# Substitutions in a nanobody directed at a bacterial HEPN domain-containing protein

The binder, a nanobody of 116 residues, covered a helical surface of the target, a bacterial HEPN domain-containing protein. That surface combined hydrophobic side chains with glutamates, glutamines and basic residues. All structures and effects reported here were computed, not measured, with each effect resting on an assessment of the predicted interface.

Target sequence: MPLDKEALIRYRLERSLETISEAEQSIQNNHLHLAANRIYYAIFYAVSALSVKNNFSTSKHSTLLSWFNNEFVKKQIITKELGNIYNIAFQNRMKGDYDDLITFSKESILENFNQMKLFVQKINQIIGNK

Starting binder sequence: EVQLVESGGGLVQAGGSLRLFCAASGFTVSKYRMAWLRQAPGKRREWVALIFRMGFTMYADSVKDRFTISRDNAKNTVSLQMNSLKPEDTAIYFCARYKGVLADLWGQGTQVTVSS

Modelled complex:
């Protein structure tokens, strides 16, 4: 793994894009809990790349979410609508990981997937696609 | 063996259009995330268009609404329609196959030059 900051940012963005592929396959296979998980991680890896670009480091998912909300949403760099995509994905991952009785509809998962696409595209735009 | 070959590059006036083609042999394009990337002189190689296994596409902001990536599974090709070309689109364009997070196969590239 290269130690250079730009290489790490590119790697995490590529991880995000590959995770989109995993979400697609999960939806195609009707594995809706896995799809919710992969949707969240596609967002997480994109925000993780953004954190590297902004010299922020954390191993905790909730800390990364709070940092993003404070630095991008509260400061109006990201709209509240786009920021809420991350909040919803975080909540859905928590539901899917901890409550086996929660059922996701295919329709809701497809909507969350489309929202994730918009979010990841915006993060790539902010980073500059480097 | 496995191979990607780009074609369709050339010299074009600003505002014009070009269509690039990427022919794949030795593997099936629809089983992989495929990309068009470009490298301008002195710049890092950057992706400009992606097509995912299910056909979902993504574009770099600089080319959105002007470029269209598509896949022809019968011909085992990926193409890039480039409209409303600008001098800043001048670059060598590469087709790539992604295996996981890494592009593991690249074409030789095709030059696109946009003059004013």

Residues were numbered sequentially along each chain, without an antibody numbering scheme. Every substitution was made in the binder, on the best design so far.

## CDR2 and accompanying CDR3 positions

The first mutant, p.Phe56Trp, enlarged a CDR2 ring that lay against target Phe113 and Lys117. In terms of predicted binding, it was a large step backward from the starting design. No reliable pose emerged, so the larger ring's contacts were unknown.

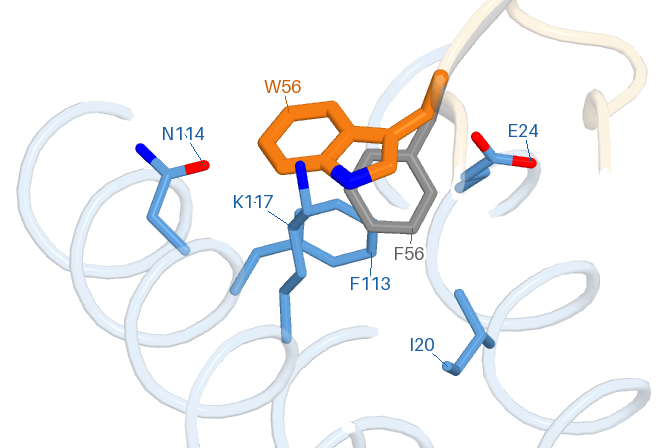
Binder p.Phe56Trp, overlaid on the earlier pose near target Phe113 and Lys117, with the old side chain gray, the new one orange and target residues blue. Throughout, dashed lines are the polar contacts of just the one model drawn; the text counts only contacts that most of the models share.

The next mutant combined p.Met54Asp with p.Gly100Leu. Met54 had rested on target Glu24 and Gln28, while Gly100, in CDR3, had grazed target Glu18. Predicted affinity fell sharply, and the binder could not be placed with confidence. Aspartate may have repelled Glu24, although crowding by the leucine was also possible.

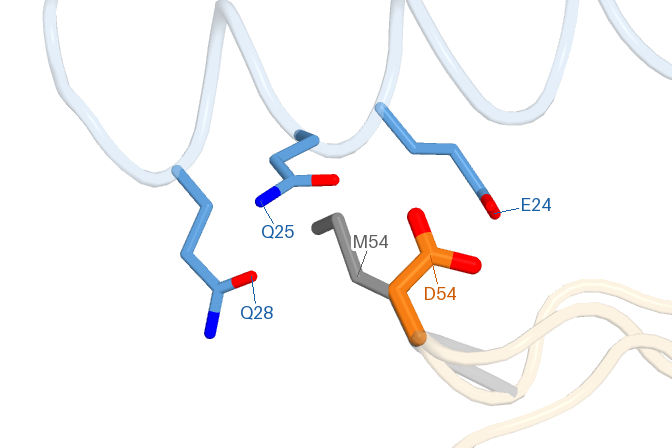
Binder p.Met54Asp, overlaid on the earlier pose near target Glu24 and Gln28.

In p.Phe56Leu with p.Tyr98Arg, the ring against target Phe113 and Lys117 was replaced along with a CDR3 tyrosine that only brushed target Glu14. Modelled binding suffered greatly. No dependable pose showed whether the arginine could reach that glutamate.

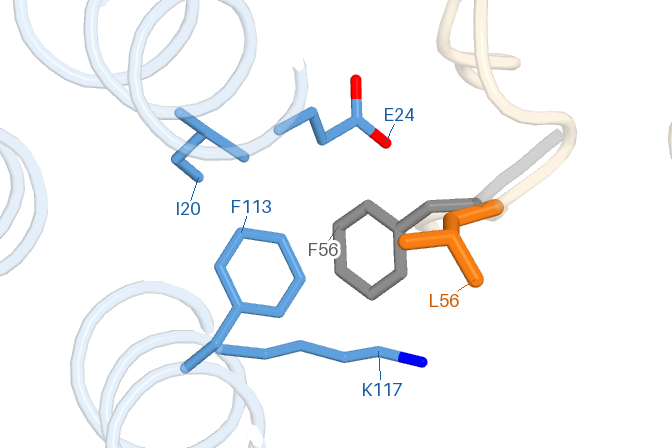
Binder p.Phe56Leu, overlaid on the earlier pose near target Phe113 and Lys117.

Alone, p.Phe56Ile put a branched aliphatic side chain in place of the same ring. With it, the binder was predicted to underperform the starting design by far. The pose was unresolved, and hydrophobicity alone seemed insufficient at this position.

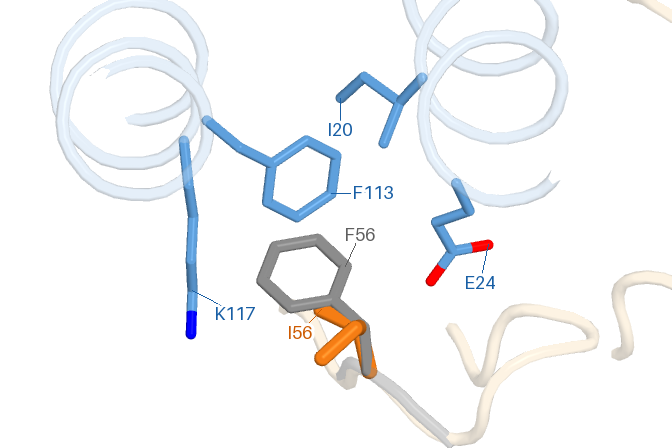
Binder p.Phe56Ile, overlaid on the earlier pose near target Ile20, Phe113 and Lys117.

Pairing p.Phe56Ile with p.Tyr98Lys added a positive charge where the tyrosine had skirted target Glu14. The pair seemed highly unfavorable to predicted binding and gave no trustworthy pose. The isoleucine had done the same alone, so lysine evidently offered no rescue.

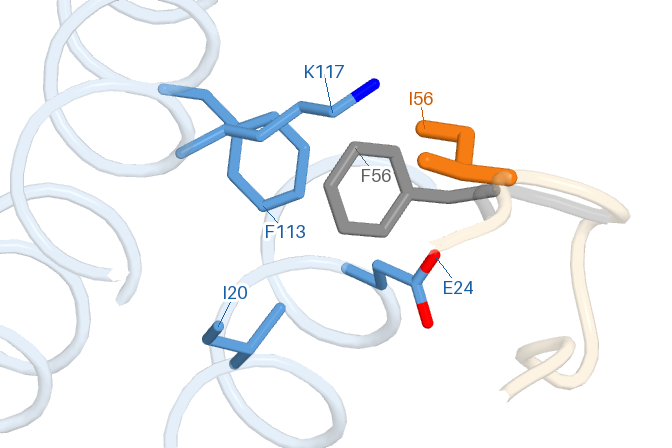
Binder p.Phe56Ile from the double mutant, overlaid on the earlier pose near target Phe113 and Lys117.

Another mutant joined p.Phe56Leu, at the contact with target Phe113 and Lys117, to p.Tyr98His, near target Glu14. For computed binding, this was a major setback. Placement was again uncertain. Loss of the Phe56 ring was a plausible shared cause, although leucine was never tested alone.

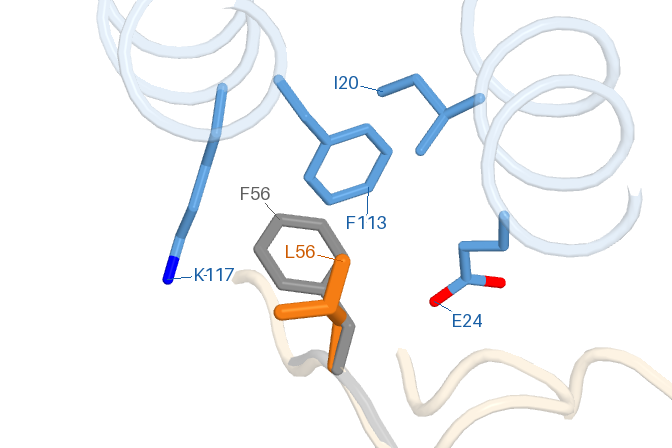
Binder p.Phe56Leu from the histidine-containing mutant, overlaid on the earlier pose near target Phe113 and Lys117.

The substitutions p.Met54Phe and p.Leu102Asn replaced the methionine on target Glu24 and Gln28 and a CDR3 leucine with no steady target contact. Expected affinity dropped steeply, and no convincing pose formed. A rigid ring may have fitted poorly, or the asparagine may have unsettled CDR3.

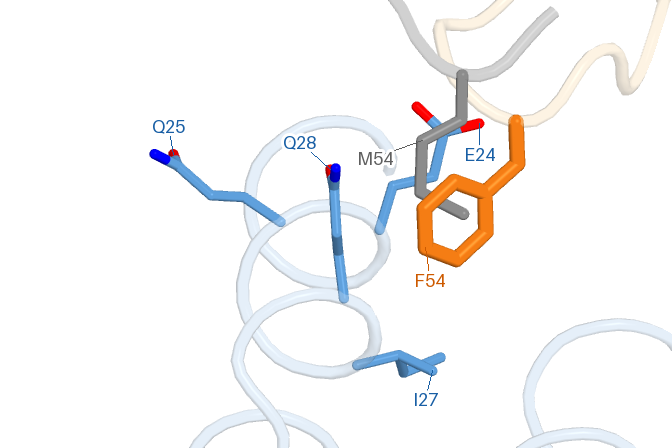
Binder p.Met54Phe near target Glu24, Ile27 and Gln28.

In CDR2, p.Arg53Gln removed the charge from a residue that had only marginally contacted target Glu24 and Gln25. Predicted binding improved, and the substitution was carried forward. Gln53 formed a hydrogen bond to target Ser21 and a backbone hydrogen bond to Glu24. In the framework, binder Arg44 gained a salt bridge with target Glu6, and binder Trp47 met target Leu17. The shorter, neutral side chain probably let the loop settle against the helix.

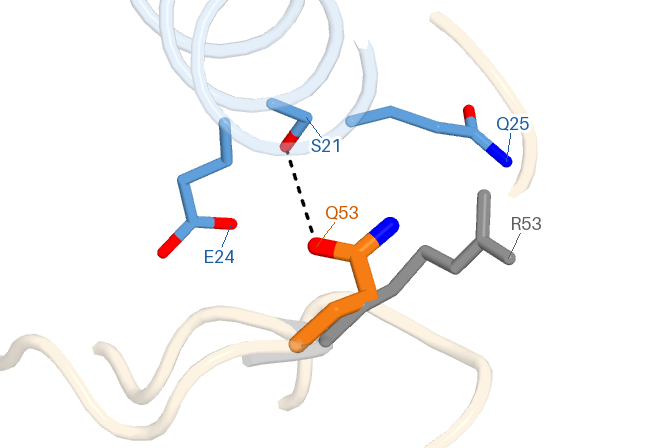
Binder p.Arg53Gln near target Ser21, Glu24 and Gln25.

The substitution p.Phe56Trp was then made in the Gln53 design, where Phe56 lay on target Glu24 and Phe113. The mutant was predicted to roughly match the best design so far and was not retained. Trp56 leaned on target Lys117 instead, and the binder's Arg44 salt bridge disappeared. Tolerance of tryptophan thus appeared to depend on binder position 53.

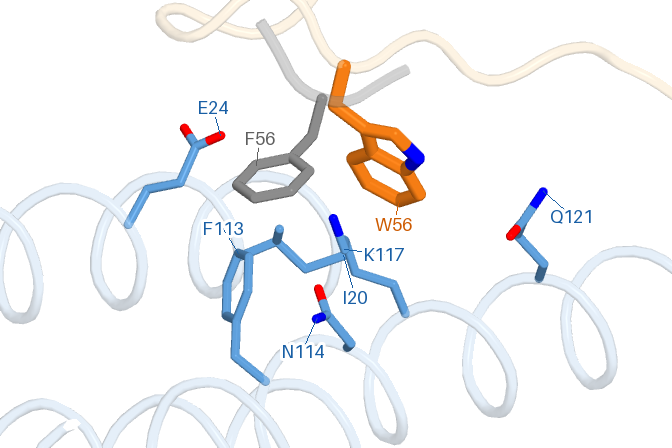
Binder p.Phe56Trp in the Gln53 design, near target Glu24, Phe113 and Lys117.

## CDR3 position 100 and CDR2 positions 53 and 56

The substitution p.Gly100Asp added an acidic side chain where glycine had grazed target Glu18. It seemed strongly unfavorable to modelled binding. The pose could not be established. Charge repulsion may have contributed, as may the loss of glycine's backbone freedom.

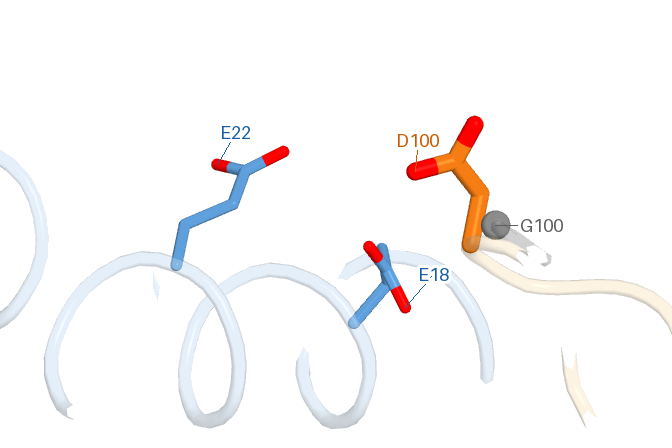
Binder p.Gly100Asp, overlaid on the earlier pose near target Glu18 and Glu22.

With p.Phe56Ser, a small polar residue replaced the ring on target Glu24 and Phe113. In predicted binding, this was a long step back from the best design so far. No reliable complex resulted, consistent with a need for a broad aromatic surface here.

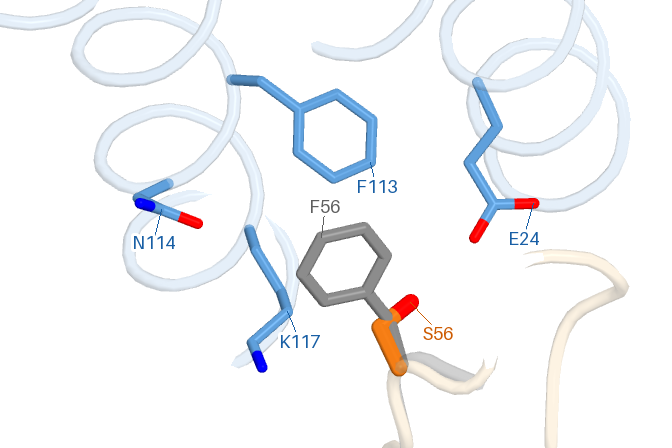
Binder p.Phe56Ser, overlaid on the earlier pose near target Glu24, Phe113 and Lys117.

Next, p.Gln53Met was combined with p.Phe56Trp. The glutamine had hydrogen-bonded to target Ser21 and Glu24, and the phenylalanine had touched Glu24 and Phe113. Predicted affinity rose greatly, and both substitutions were kept. Met53 preserved the backbone hydrogen bond to Glu24 and packed against target Gln25, while Trp56 lay on target Ile20 and Lys117. Binder Val101 gained contact with target Glu18, binder Met58 traded target Gln121 for Asn124, and the Arg44 salt bridge was lost.

Because tryptophan alone had made little difference, the gain appeared to require methionine, whose flexible, nonpolar chain may have seated the loop better. Whether methionine also needed tryptophan was not tested.

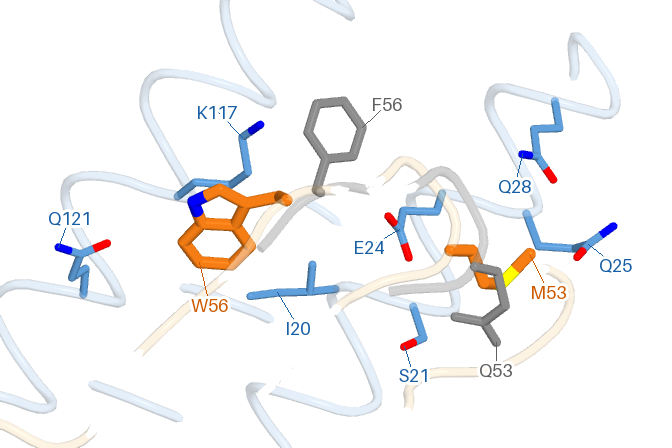
Binder p.Gln53Met and p.Phe56Trp near target Ile20, Glu24, Gln25 and Lys117.

In the Met53/Trp56 design, p.Gly100Phe introduced a bulky ring at the glancing contact with target Glu18. Computed binding suffered badly. Phe100 reached Glu18 no better than glycine had, so the contacts did not explain the loss. The loop may have depended on glycine's flexibility.

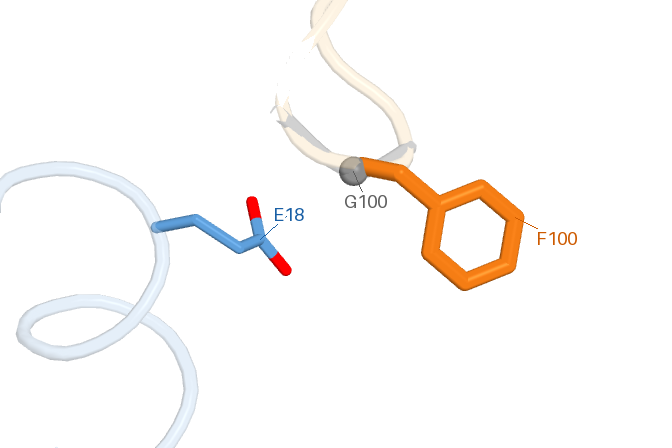
Binder p.Gly100Phe near target Glu18.

## The face over target Leu17 and the nearby glutamates

One mutant carried p.Phe52Tyr and p.Met53Leu. Phe52 had covered target Leu17, Ile20 and Glu24, and Met53 had engaged Glu24 and Gln25. This binder was predicted to underperform the best design so far. Tyr52 hydrogen-bonded to the Leu17 backbone and lay on Ile20, Ser21 and Glu24, while Leu53 kept the backbone bond to Glu24 but lost Gln25. Binder Met58 shifted back to target Gln121. The new hydrogen bond may not have repaid the altered packing, but neither substitution was isolated.

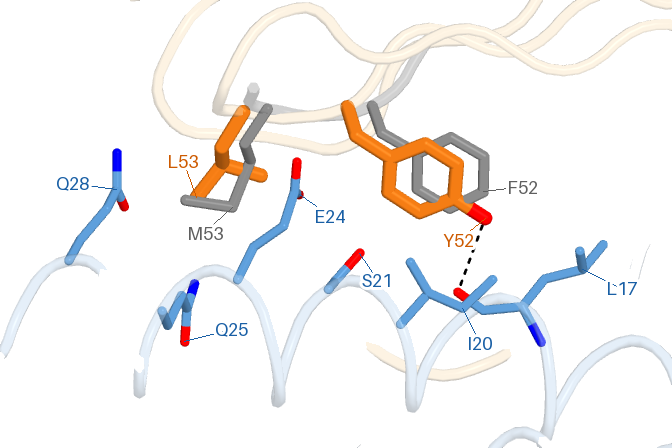
Binder p.Phe52Tyr and p.Met53Leu near target Leu17, Ile20, Glu24 and Gln25.

The substitution p.Leu50Gln made polar a CDR2 residue that had pressed on target Leu17. It seemed very unfavorable to predicted binding. Gln50 scarcely reached Leu17, and binder Trp47 lost that contact too. Binder Arg33 lost its salt bridge with target Glu18, and binder Asp61 left target Gln125, although binder Gly100 gained a backbone hydrogen bond to Glu18. An amide probably disrupted the hydrophobic cluster around Leu17.

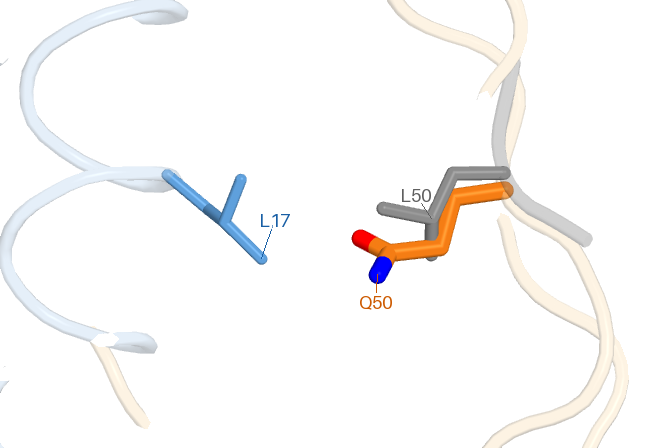
Binder p.Leu50Gln near target Leu17.

The pair p.Met53Asn and p.Val101Asp changed the methionine at target Glu24 and Gln25 and a CDR3 valine nestled among target Tyr11, Glu14, Arg15 and Glu18. For modelled binding, it was a severe step backward. No credible pose remained. Aspartate between two glutamates was a likely liability, though the asparagine may also have contributed.

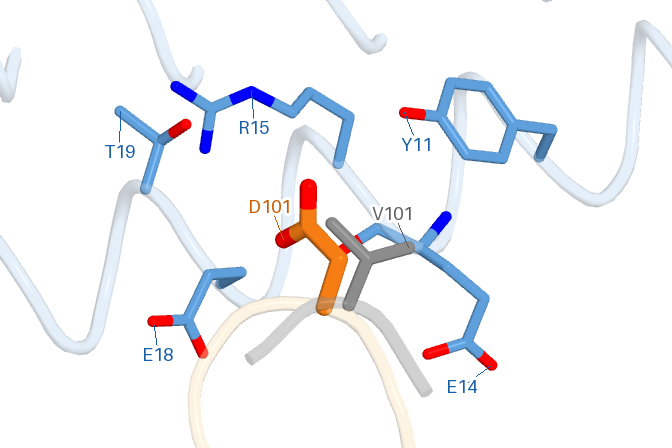
Binder p.Val101Asp, overlaid on the earlier pose near target Tyr11, Glu14, Arg15 and Glu18.

In p.Arg33Asn with p.Met53Lys, a positive charge was removed from CDR1 and another added to CDR2. Arg33 had formed salt bridges with target Glu14 and Glu18 and touched Leu17, while Met53 had sat at Glu24 and Gln25. Predicted affinity fell markedly. The binder adopted a different pose, in which Asn33 hydrogen-bonded to Glu14 and Lys53 contacted Glu14 and formed a salt bridge with Glu18. Relocating the charge may have drawn CDR2 away from its original site.

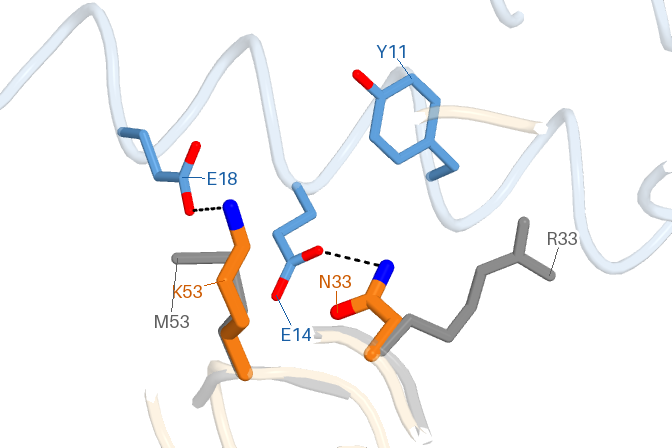
Binder p.Arg33Asn and p.Met53Lys near target Tyr11, Glu14 and Glu18, with the old binder overlaid on the new pose.

The substitutions p.Tyr98Phe and p.Gly100Leu altered CDR3 residues lying lightly on target Glu14 and Glu18, respectively. Expected binding suffered heavily. Phe98 stayed peripheral, Leu100 gained a backbone hydrogen bond to Glu18, and binder Trp47 lost target Leu17. The result fitted a preference for glycine at position 100, although the missing tyrosine hydroxyl could also have mattered.

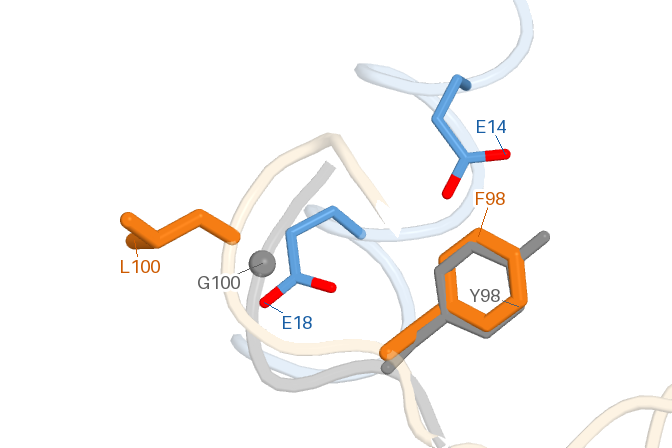
Binder p.Tyr98Phe and p.Gly100Leu near target Glu14 and Glu18.

## Requirements of the target surface

The best design overall differed from the start by p.Arg53Met and p.Phe56Trp. It had a confidently modelled interface and was predicted to bind far better.

Final binder sequence: EVQLVESGGGLVQAGGSLRLFCAASGFTVSKYRMAWLRQAPGKRREWVALIFMMGWTMYADSVKDRFTISRDNAKNTVSLQMNSLKPEDTAIYFCARYKGVLADLWGQGTQVTVSS

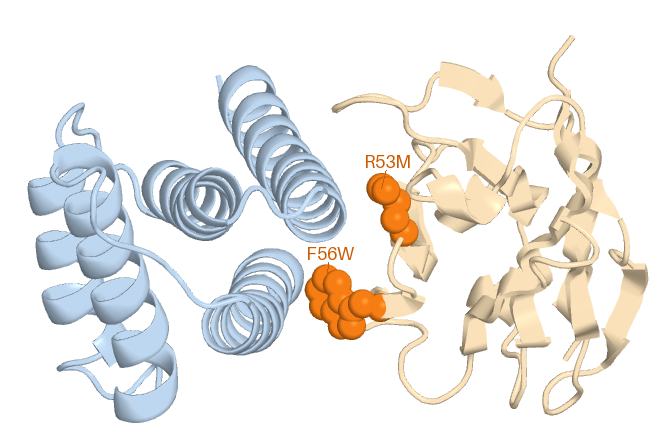
The final complex, with the target pale blue, the binder pale orange and the side chains from p.Arg53Met and p.Phe56Trp as orange spheres.

The predictions favored hydrophobic cover for target Leu17, supplied by binder Trp47, Leu50, Phe52 and Met58. Beside it, binder Arg33 paired with target Glu14 and Glu18, and the small, nonpolar binder Val101 fitted between them. In CDR2, the preferred design had flexible methionines at positions 53 and 54, along target Glu24 and Gln25. Position 56 favored an aromatic ring, with tryptophan lying on target Ile20 and Lys117 when Met53 was present.

The predictions argued against a polar residue at binder position 50, a nonaromatic residue at 56 and replacement of Gly100, despite its slight contact. Acidic side chains near the target's glutamates and removal of Arg33 also appeared best avoided, although most of that evidence came from double mutants.